Designing a nanobody against PHIKZ010

The target, PHIKZ010: MTTFLTFKSDEDLEKEAIRRARAIMGFRGDRDAATRQVCINPVRGKDYRNWLSHSATWKDGNIVVDEDSLIELARAIIDETYLHDM

The starting nanobody, numbered sequentially along its chain: QVQLVESGGGLVQAGGSLRLSCTASGRTSRISVMAWFRQAPGKERDRVSAIGLVFGKTWYHDSVKGRFTISRDNAKNTVYLQMNSLKPEDTAVYYCAAKDYSRDPGAGIYDYWGQGTQVTVSS

Predicted structure:
């Protein structure tokens, strides 16, 4: 079953992707500190929008993306969040 | 699959500069991080620099901070390592590596590797 999510802006999509990334990693102790440090000021909009270009539809000022693609973006955010540990 | 091809290595005198390139091809949509590693004879492979492909965050090993710059071309699928003020200690085979976000998120294991390009810095 495919669930679609609708966002009114790149900023709203980005916030939800970051929220899901944090949830996947779990937010206890050291992990919360690292997540806050790395995710606070992402480079806005350019790279993840290209990354989603095959998975998202921009229609009538809205961004429609399937939930699996949003979870994939969240996983990529996790890798970049922990770049220093990689 | 993903293939990574490095270029730009060579012989240079100490204090000189080189620019390495790494071009990714194949199923590149799964790549979240690209990095440069280097390995000198008899030594372990060490990560030199990395760049995240979602937000563009960068990381540098302390031994190269201020001398090396990692960047990504807006044309996509290519990352660069600008190496300035080169020292004989920078002599190594330099490898491009890429992380697939579907494998073990946040782990330090890179899934794809290039063949390497030799950098030799002479006195």
């Amino acid at each position: 079953m495919t669930t679609f999510l609708t966002f009114k802006s790149d900023e709203d999509l980005e916030k939800e992707a970051i929220r899901r990334a944090r949830a996947i990693m779990g937010f206890r102790g050291d992990r919360d500190a690292a997540t806050r440090q790395v995710c606070i000021n992402p480079v806005r909009g350019k790279d993840y929008r290209n990354w989603l270009s095959h998975s998202a539809t921009w229609k009538d000022g809205n961004i429609v993306v399937d939930e699996d693609s949003l979870i994939e973006l969240a996983r990529a955010i996790i890798d970049e969040t922990y770049l220093h540990d990689m | 699959q993903v293939q990574l091809v490095e270029s730009g290595g060579g012989l240079v005198q100490a204090g000189g500069s080189l620019r390495l390139s790494c071009t990714a091809s194949g199923r590149t949509s799964r790549i979240s991080v690209m990095a440069w590693f280097r390995q000198a004879p008899g030594k372990e492979r060490d990560r030199v620099s990395a760049i995240g492909l979602v937000f563009g965050k960068t990381w540098y090993h302390d031994s190269v901070k201020g001398r090396f710059t990692i960047s990504r071309d807006n044309a996509k699928n290519t990352v660069y390592l600008q190496m300035n003020s080169l020292k004989p200690e920078d002599t190594a085979v330099y490898y491009c590596a890429a992380k697939d976000y579907s494998r073990d998120p946040g782990a330090g294991i890179y899934d794809y590797w290039g063949q390497g390009t030799q950098v030799t810095v002479s006195s």

All structures and binding outcomes here are computed predictions, not measurements.

Problem: In trial 1, what does K57E+Y101L+G106L do to predicted binding?

Solution: It strengthens it, and this variant becomes the parent, the design that subsequent mutations build on. In the binder's CDR2, E57 gives up contact with target L83 but reaches P42 and forms a salt bridge with K46. In CDR3, L101 stays against the target helix at E72, R75 and A76, losing tyrosine's hydrogen bond to E72 and its contact with W51. L106 trades glycine's backbone hydrogen bond to target D79 for hydrophobic contact with M25 and Y82. No single mutation can take the credit.

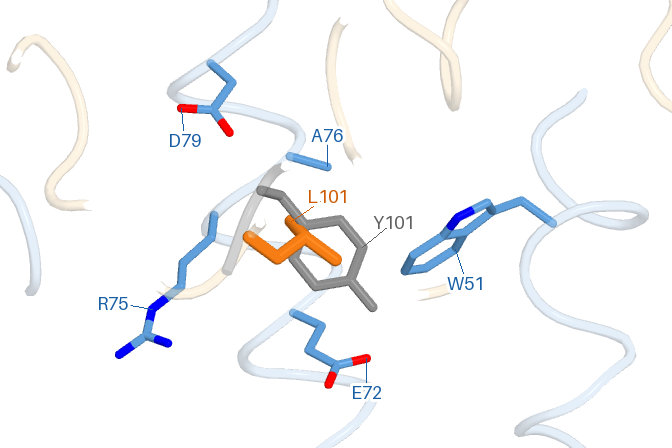
Y101L near target W51, E72, R75 and A76, with the old side chain gray, the new one orange and target residues blue. The close-ups each come from a single predicted structure, whose polar contacts are dashed; the text counts only contacts that most of the models share.

Problem: In trial 2, which is predicted to bind more strongly, I31L+E57P or the parent?

Solution: The variant appears stronger and becomes the parent. Position 31, in CDR1, makes no lasting target contact with either side chain. P57 still rests against target E80 but loses the backbone hydrogen bond to it and the salt bridge to K46. Meanwhile, the backbones of binder L101 and P105 gain hydrogen bonds to target R75 and R28. Proline may stiffen CDR2 helpfully, but the local contacts do not explain the gain.

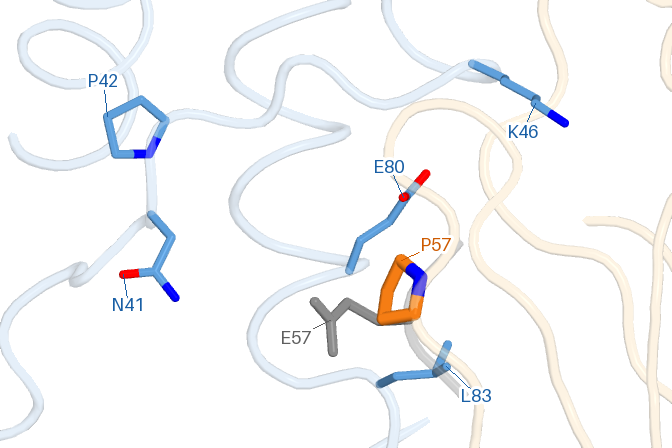
E57P near target P42, K46 and E80.

Problem: In trial 3, how does Y110L change predicted affinity?

Solution: It probably leaves it unchanged, so the parent stays. In CDR3, Y110 only grazes target M86, whereas leucine settles against it. That hydrophobic pairing may be offset by losses elsewhere, including the contact between binder L106 and target I78.

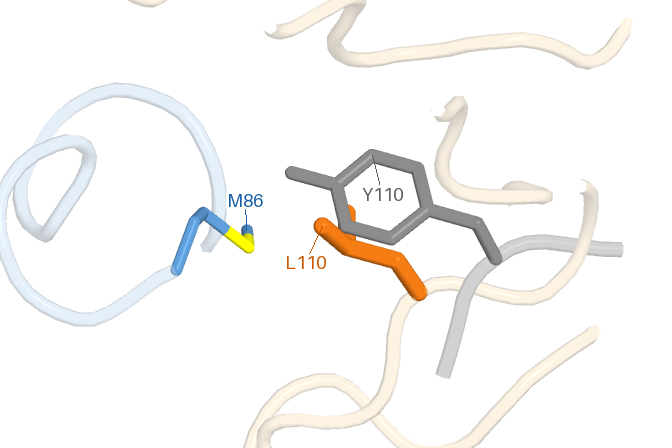
Y110L beside target M86.

Problem: In trial 4, is S32Y+T58I expected to be a stronger or weaker binder than the parent?

Solution: Much weaker, and it is dropped. In the parent, S32 of CDR1 hydrogen-bonds to target D79, while T58 of CDR2 just brushes L83. The variant cannot be placed reliably on the target, so its contacts are unknown. Tyrosine may be too bulky for serine's spot, though T58I could also contribute.

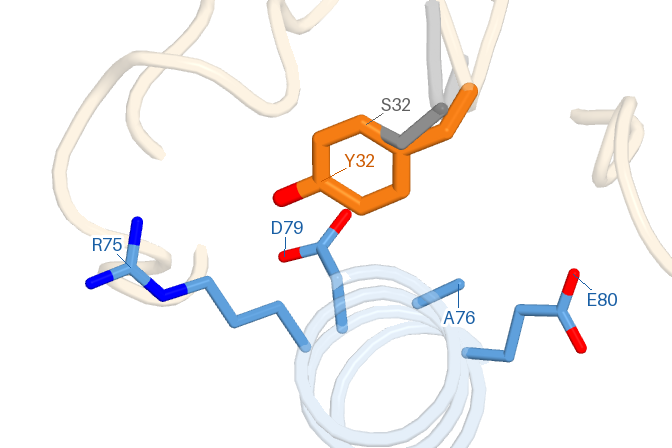
S32Y near target A76, D79 and E80.

Problem: In trial 5, does G56N leave predicted binding unchanged?

Solution: Yes, essentially, and the parent is kept. G56 in CDR2 lies only lightly against target E80, and asparagine merely skims D47 and E80. There seems to be room for this polar side chain, but no firm partner for it.

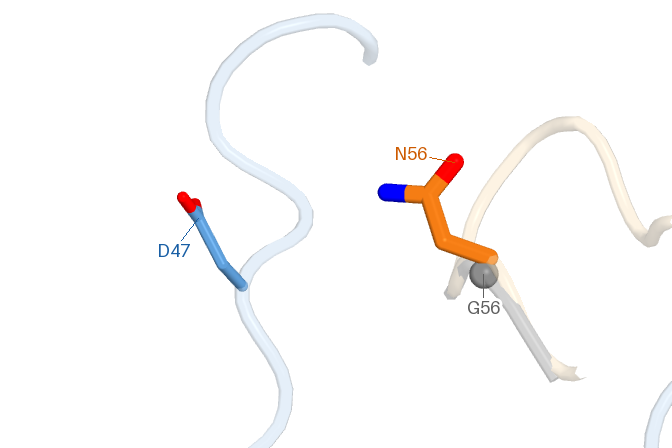
G56N near target D47.

Problem: In trial 6, what does W59H do to predicted binding?

Solution: It weakens it, so W59 stays. Both CDR2 side chains lie against target L83 and H84, but histidine is smaller and more polar and probably covers them less well. Binder F55 and P57 pick up contact with target C39, while P105 and L106 lose their hold on R28, R75 and M25.

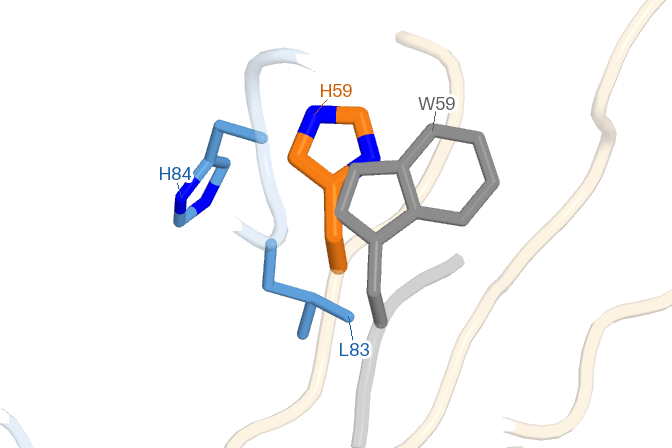
W59H beside target L83 and H84.

Problem: In trial 7, which ranks higher for predicted binding, G52S+F55Y or the parent?

Solution: The parent, by a wide margin, and it remains in place. Both mutations are in CDR2. G52 makes only glancing contact with target E80 and L83, and serine adds a hydrogen bond to E80. Y55 keeps most of phenylalanine's surroundings, including target V43, Y48, A76 and I77, but loses L73 and the backbone hydrogen bond to E80. Crowding at 52 or a hydroxyl in the largely hydrophobic site around 55 could be responsible.

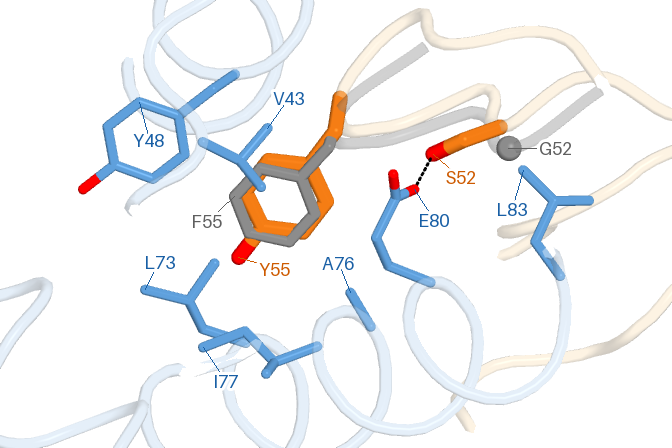
G52S+F55Y among target V43, Y48, L73, I77 and E80.

Problem: In trial 8, how does G52K+Y110D affect predicted affinity?

Solution: It probably lowers it sharply, and neither mutation is kept. Charges replace binder residues that lightly touch the target, G52 at E80 and L83 and Y110 at M86. No dependable bound arrangement emerges. Lysine might seem a match for E80, but its long side chain may not fit where glycine sits. The aspartate's share of the loss is unknown.

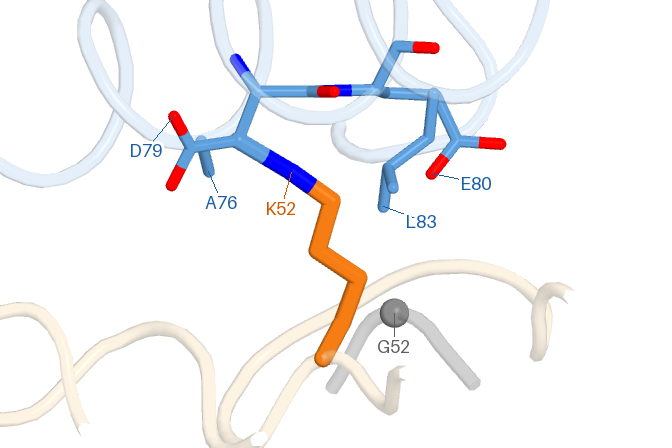
G52K near target D79, E80 and L83.

Problem: In trial 9, is W59S predicted to bind more strongly or more weakly than the parent?

Solution: Far more weakly, so it is discarded. Serine still meets target L83 but no longer reaches H84. Binder V33 and framework residue R47 also lose interactions with M86, the target's last residue. Serine costs more than histidine did, which suggests that this end of the target needs a broad side chain over it.

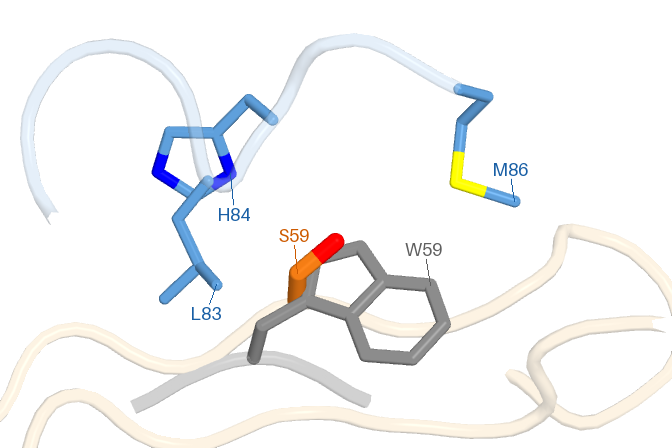
W59S near target L83, H84 and M86.

Problem: In trial 10, does G52I+L106Y leave predicted binding as it is?

Solution: No, it falls steeply, and the parent stands. In the parent, G52 sits close to target E80 and L83, while L106 nestles against M25, I78 and Y82 and makes a backbone hydrogen bond to D79. The variant has no trustworthy placement. Another loss accompanying a side chain at 52 points to limited space there, although the larger Y106 may also fit poorly.

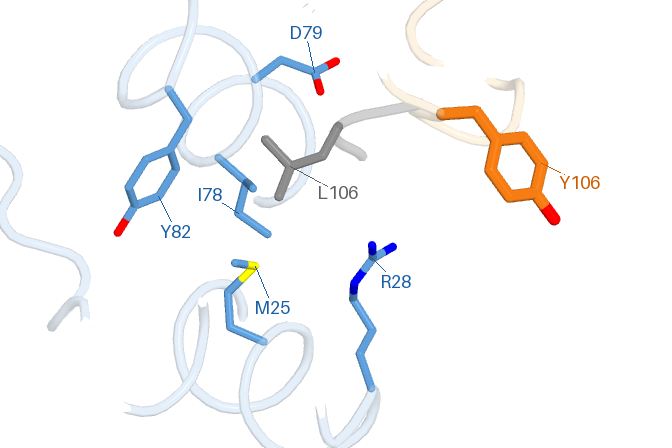
L106Y, laid onto the parent's pose, near target M25, I78, D79 and Y82.

Problem: In trial 11, what does P57M do to predicted binding?

Solution: It strengthens it, and the variant becomes the parent. P57 contacts only target E80. Methionine extends to V43 and K46 as well, and it restores the backbone hydrogen bond to E80, which proline has no amide hydrogen to donate. Its flexible, nonpolar chain probably suits the valine and the hydrocarbon stem of the lysine. Binder framework residue R72 also gains a hydrogen bond to the backbone of target D47.

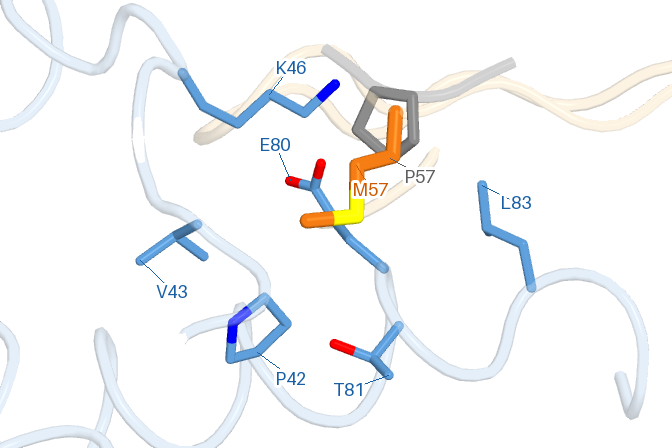
P57M near target V43, K46 and E80.

Problem: In trial 12, how does F55W rank against the parent for predicted binding?

Solution: The parent appears far stronger and is retained. F55 sits among target V43, K46, Y48, L73, A76, I77 and E80. Tryptophan reaches on to E14, A17 and I40 and hydrogen-bonds to the backbone of L73, but both it and binder M57 lose V43 and K46. The larger ring seems to pull CDR2 away from that target loop, and the new contacts do not compensate.

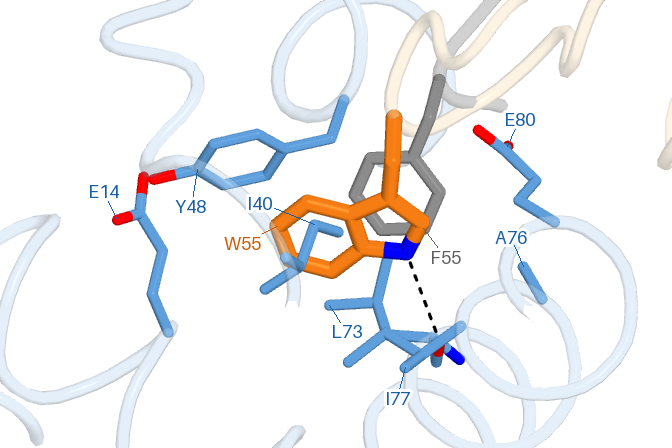
F55W among target E14, I40, Y48, L73 and I77.

Problem: In trial 13, how does M57D change predicted affinity?

Solution: It probably lowers it greatly, so M57 stays. Aspartate forms a salt bridge with target K46, but loses methionine's contact with V43 and puts a negative charge close to E80. Binder L53 also loses its backbone hydrogen bond to E80. Glutamate here was part of an improvement in trial 1, but against a different parent and with other mutations, and its longer chain may keep the like charges farther apart.

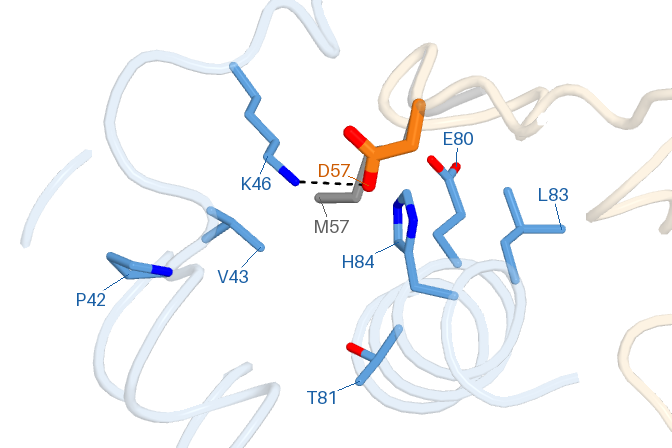
M57D near target V43, K46 and E80.

Problem: In trial 14, is V54M a stronger or weaker predicted binder than the parent?

Solution: Much weaker, and it is not carried forward. V54 in CDR2 touches target W51 and A76 and makes a backbone hydrogen bond to E80. Methionine keeps these and adds Y48 and L73. However, binder F55 loses target V43 and K46, and M57 loses K46. As with F55W, extra bulk appears to disturb the neighbors' fit.

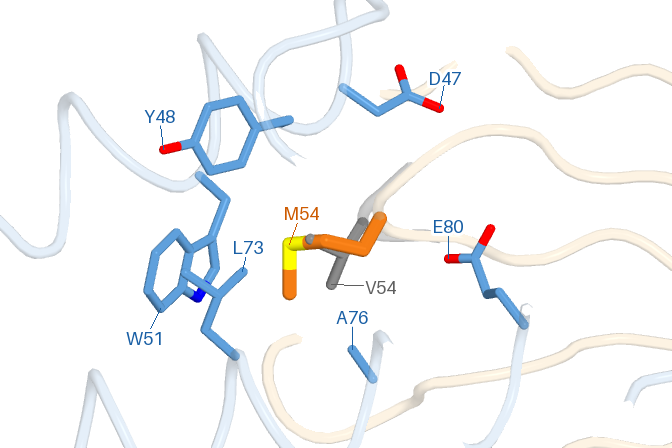
V54M near target Y48, W51, L73 and A76.

Problem: In trial 15, does V33F+F55Y leave predicted binding unchanged?

Solution: No, it drops a long way, and the parent is kept. In CDR1, V33 contacts target L83, and phenylalanine adds D79 and M86. Y55 gains target P42 but loses V43, K46 and A76, while binder M57 also lets go of V43 and K46. Both variants containing F55Y fare badly, but each carries another mutation, so the tyrosine is only a suspect.

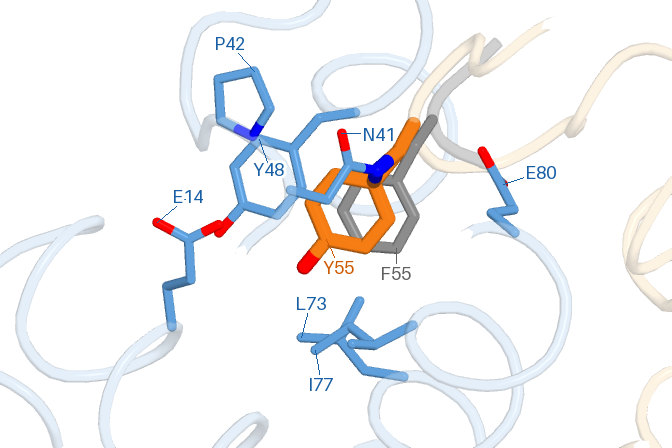
F55Y among target P42, Y48, L73, I77 and E80.

Problem: In trial 16, what does G52S alone do to predicted binding?

Solution: It weakens it severely, so G52 remains. Serine hydrogen-bonds to target E80, which glycine only brushes, but binder L53 and V54 lose their backbone hydrogen bonds to that same glutamate. Even a small side chain seems to disrupt the way CDR2 cradles E80. This fits the losses in trials 7, 8 and 10, which all replace G52.

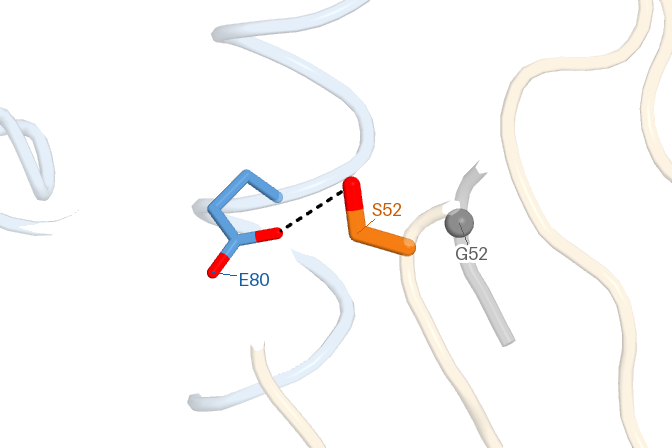
G52S beside target E80.

Problem: In trial 17, which is expected to bind more strongly, M57R+W59N+L101Y or the parent?

Solution: The parent, by far, and it is retained. R57 keeps target V43 and E80 and hydrogen-bonds to the backbone of N41, but loses K46, which shares its positive charge. N59 still meets target L83 and H84, with much less surface than tryptophan. Y101 keeps target E72 and exchanges A76 for R75. The earlier losses at 59 make W59N a plausible cause, though it is not isolated.

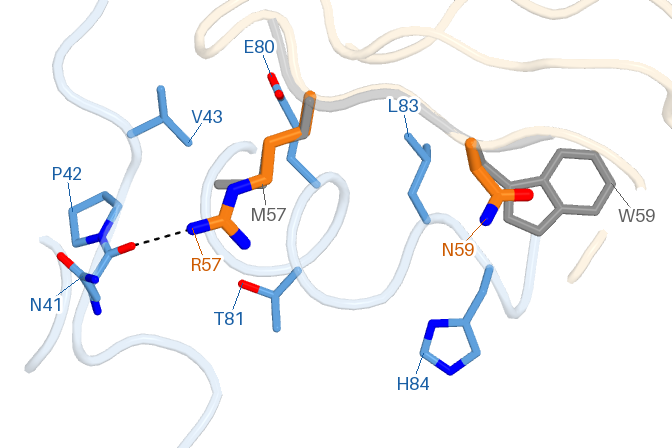
M57R+W59N near target N41, V43, E80, L83 and H84.

Problem: In trial 18, how does A50G+L101Y+P105S change predicted affinity?

Solution: It probably lowers it substantially, and the variant is dropped. Binder position 50 in CDR2 only grazes target L83 either way, and Y101 meets E72 and A76 just as leucine does. The clearest change is in CDR3, where P105 lies against target R75 and I78 but serine merely skims R28. Binder L106 loses I78 too. Removing proline's rigid, nonpolar ring may loosen the loop, though the other mutations could contribute.

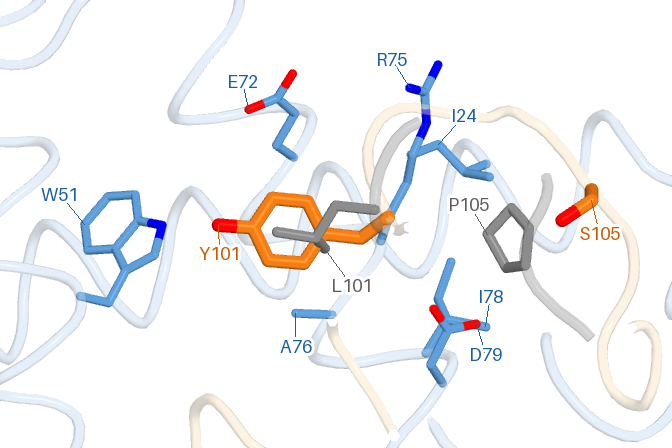
L101Y+P105S near target E72, R75, A76 and I78.

Problem: In trial 19, is A50L+L106A predicted to be stronger or weaker than the parent?

Solution: Neither, it is about on par, and the parent stays. L50 makes no lasting target contact, where alanine lightly touched L83. A106 gives up target M25, I78 and Y82 and the backbone hydrogen bond to D79, and only brushes R28. Binder S32 and V33 gain contact with target D79, and M57 with T81. These gains may compensate, or leucine at 106 may matter less than its contacts suggest.

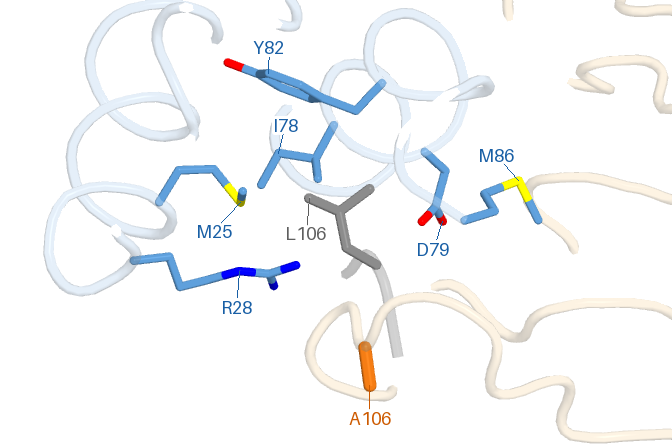
L106A near target M25, R28, I78 and Y82.

The best design overall comes from trial 11 and differs from the start by I31L+K57M+Y101L+G106L. It is predicted to bind far better than the start, with moderate confidence in the modeled interface.

Its sequence: QVQLVESGGGLVQAGGSLRLSCTASGRTSRLSVMAWFRQAPGKERDRVSAIGLVFGMTWYHDSVKGRFTISRDNAKNTVYLQMNSLKPEDTAVYYCAAKDLSRDPLAGIYDYWGQGTQVTVSS

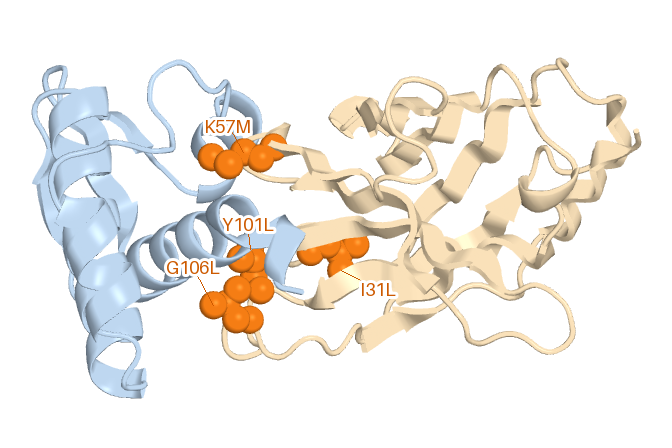
The final complex, with the target pale blue, the binder pale orange and side chains that differ from the start shown as orange spheres.

The predictions favor a binder whose CDR2 wraps target E80 with backbone hydrogen bonds from positions 53 to 57, with glycine at 52 leaving room. On that loop they favor compact valine at 54, phenylalanine at 55 among target Y48, L73 and I77, and flexible, nonpolar methionine at 57 against V43 and K46. Broad tryptophan at binder position 59 is preferred over target L83 and H84.

Around this core, the best model pairs binder S32 and K99 with target D79, binder R30 with target E72, and binder R47 with the backbone of the target's tail. In CDR3, L101, P105 and L106 give nonpolar cover to target A76, I78 and Y82, although their individual contributions are unresolved. Binder positions 56 and 110 tolerate asparagine and leucine, respectively.

The predictions argue against a side chain at binder position 52, extra bulk at 54 or 55, aspartate at 57 and smaller, polar residues at 59. Against this target, a new hydrogen bond or hydrophobic contact seems a poor trade when it loosens CDR2's hold on E80, V43 and K46.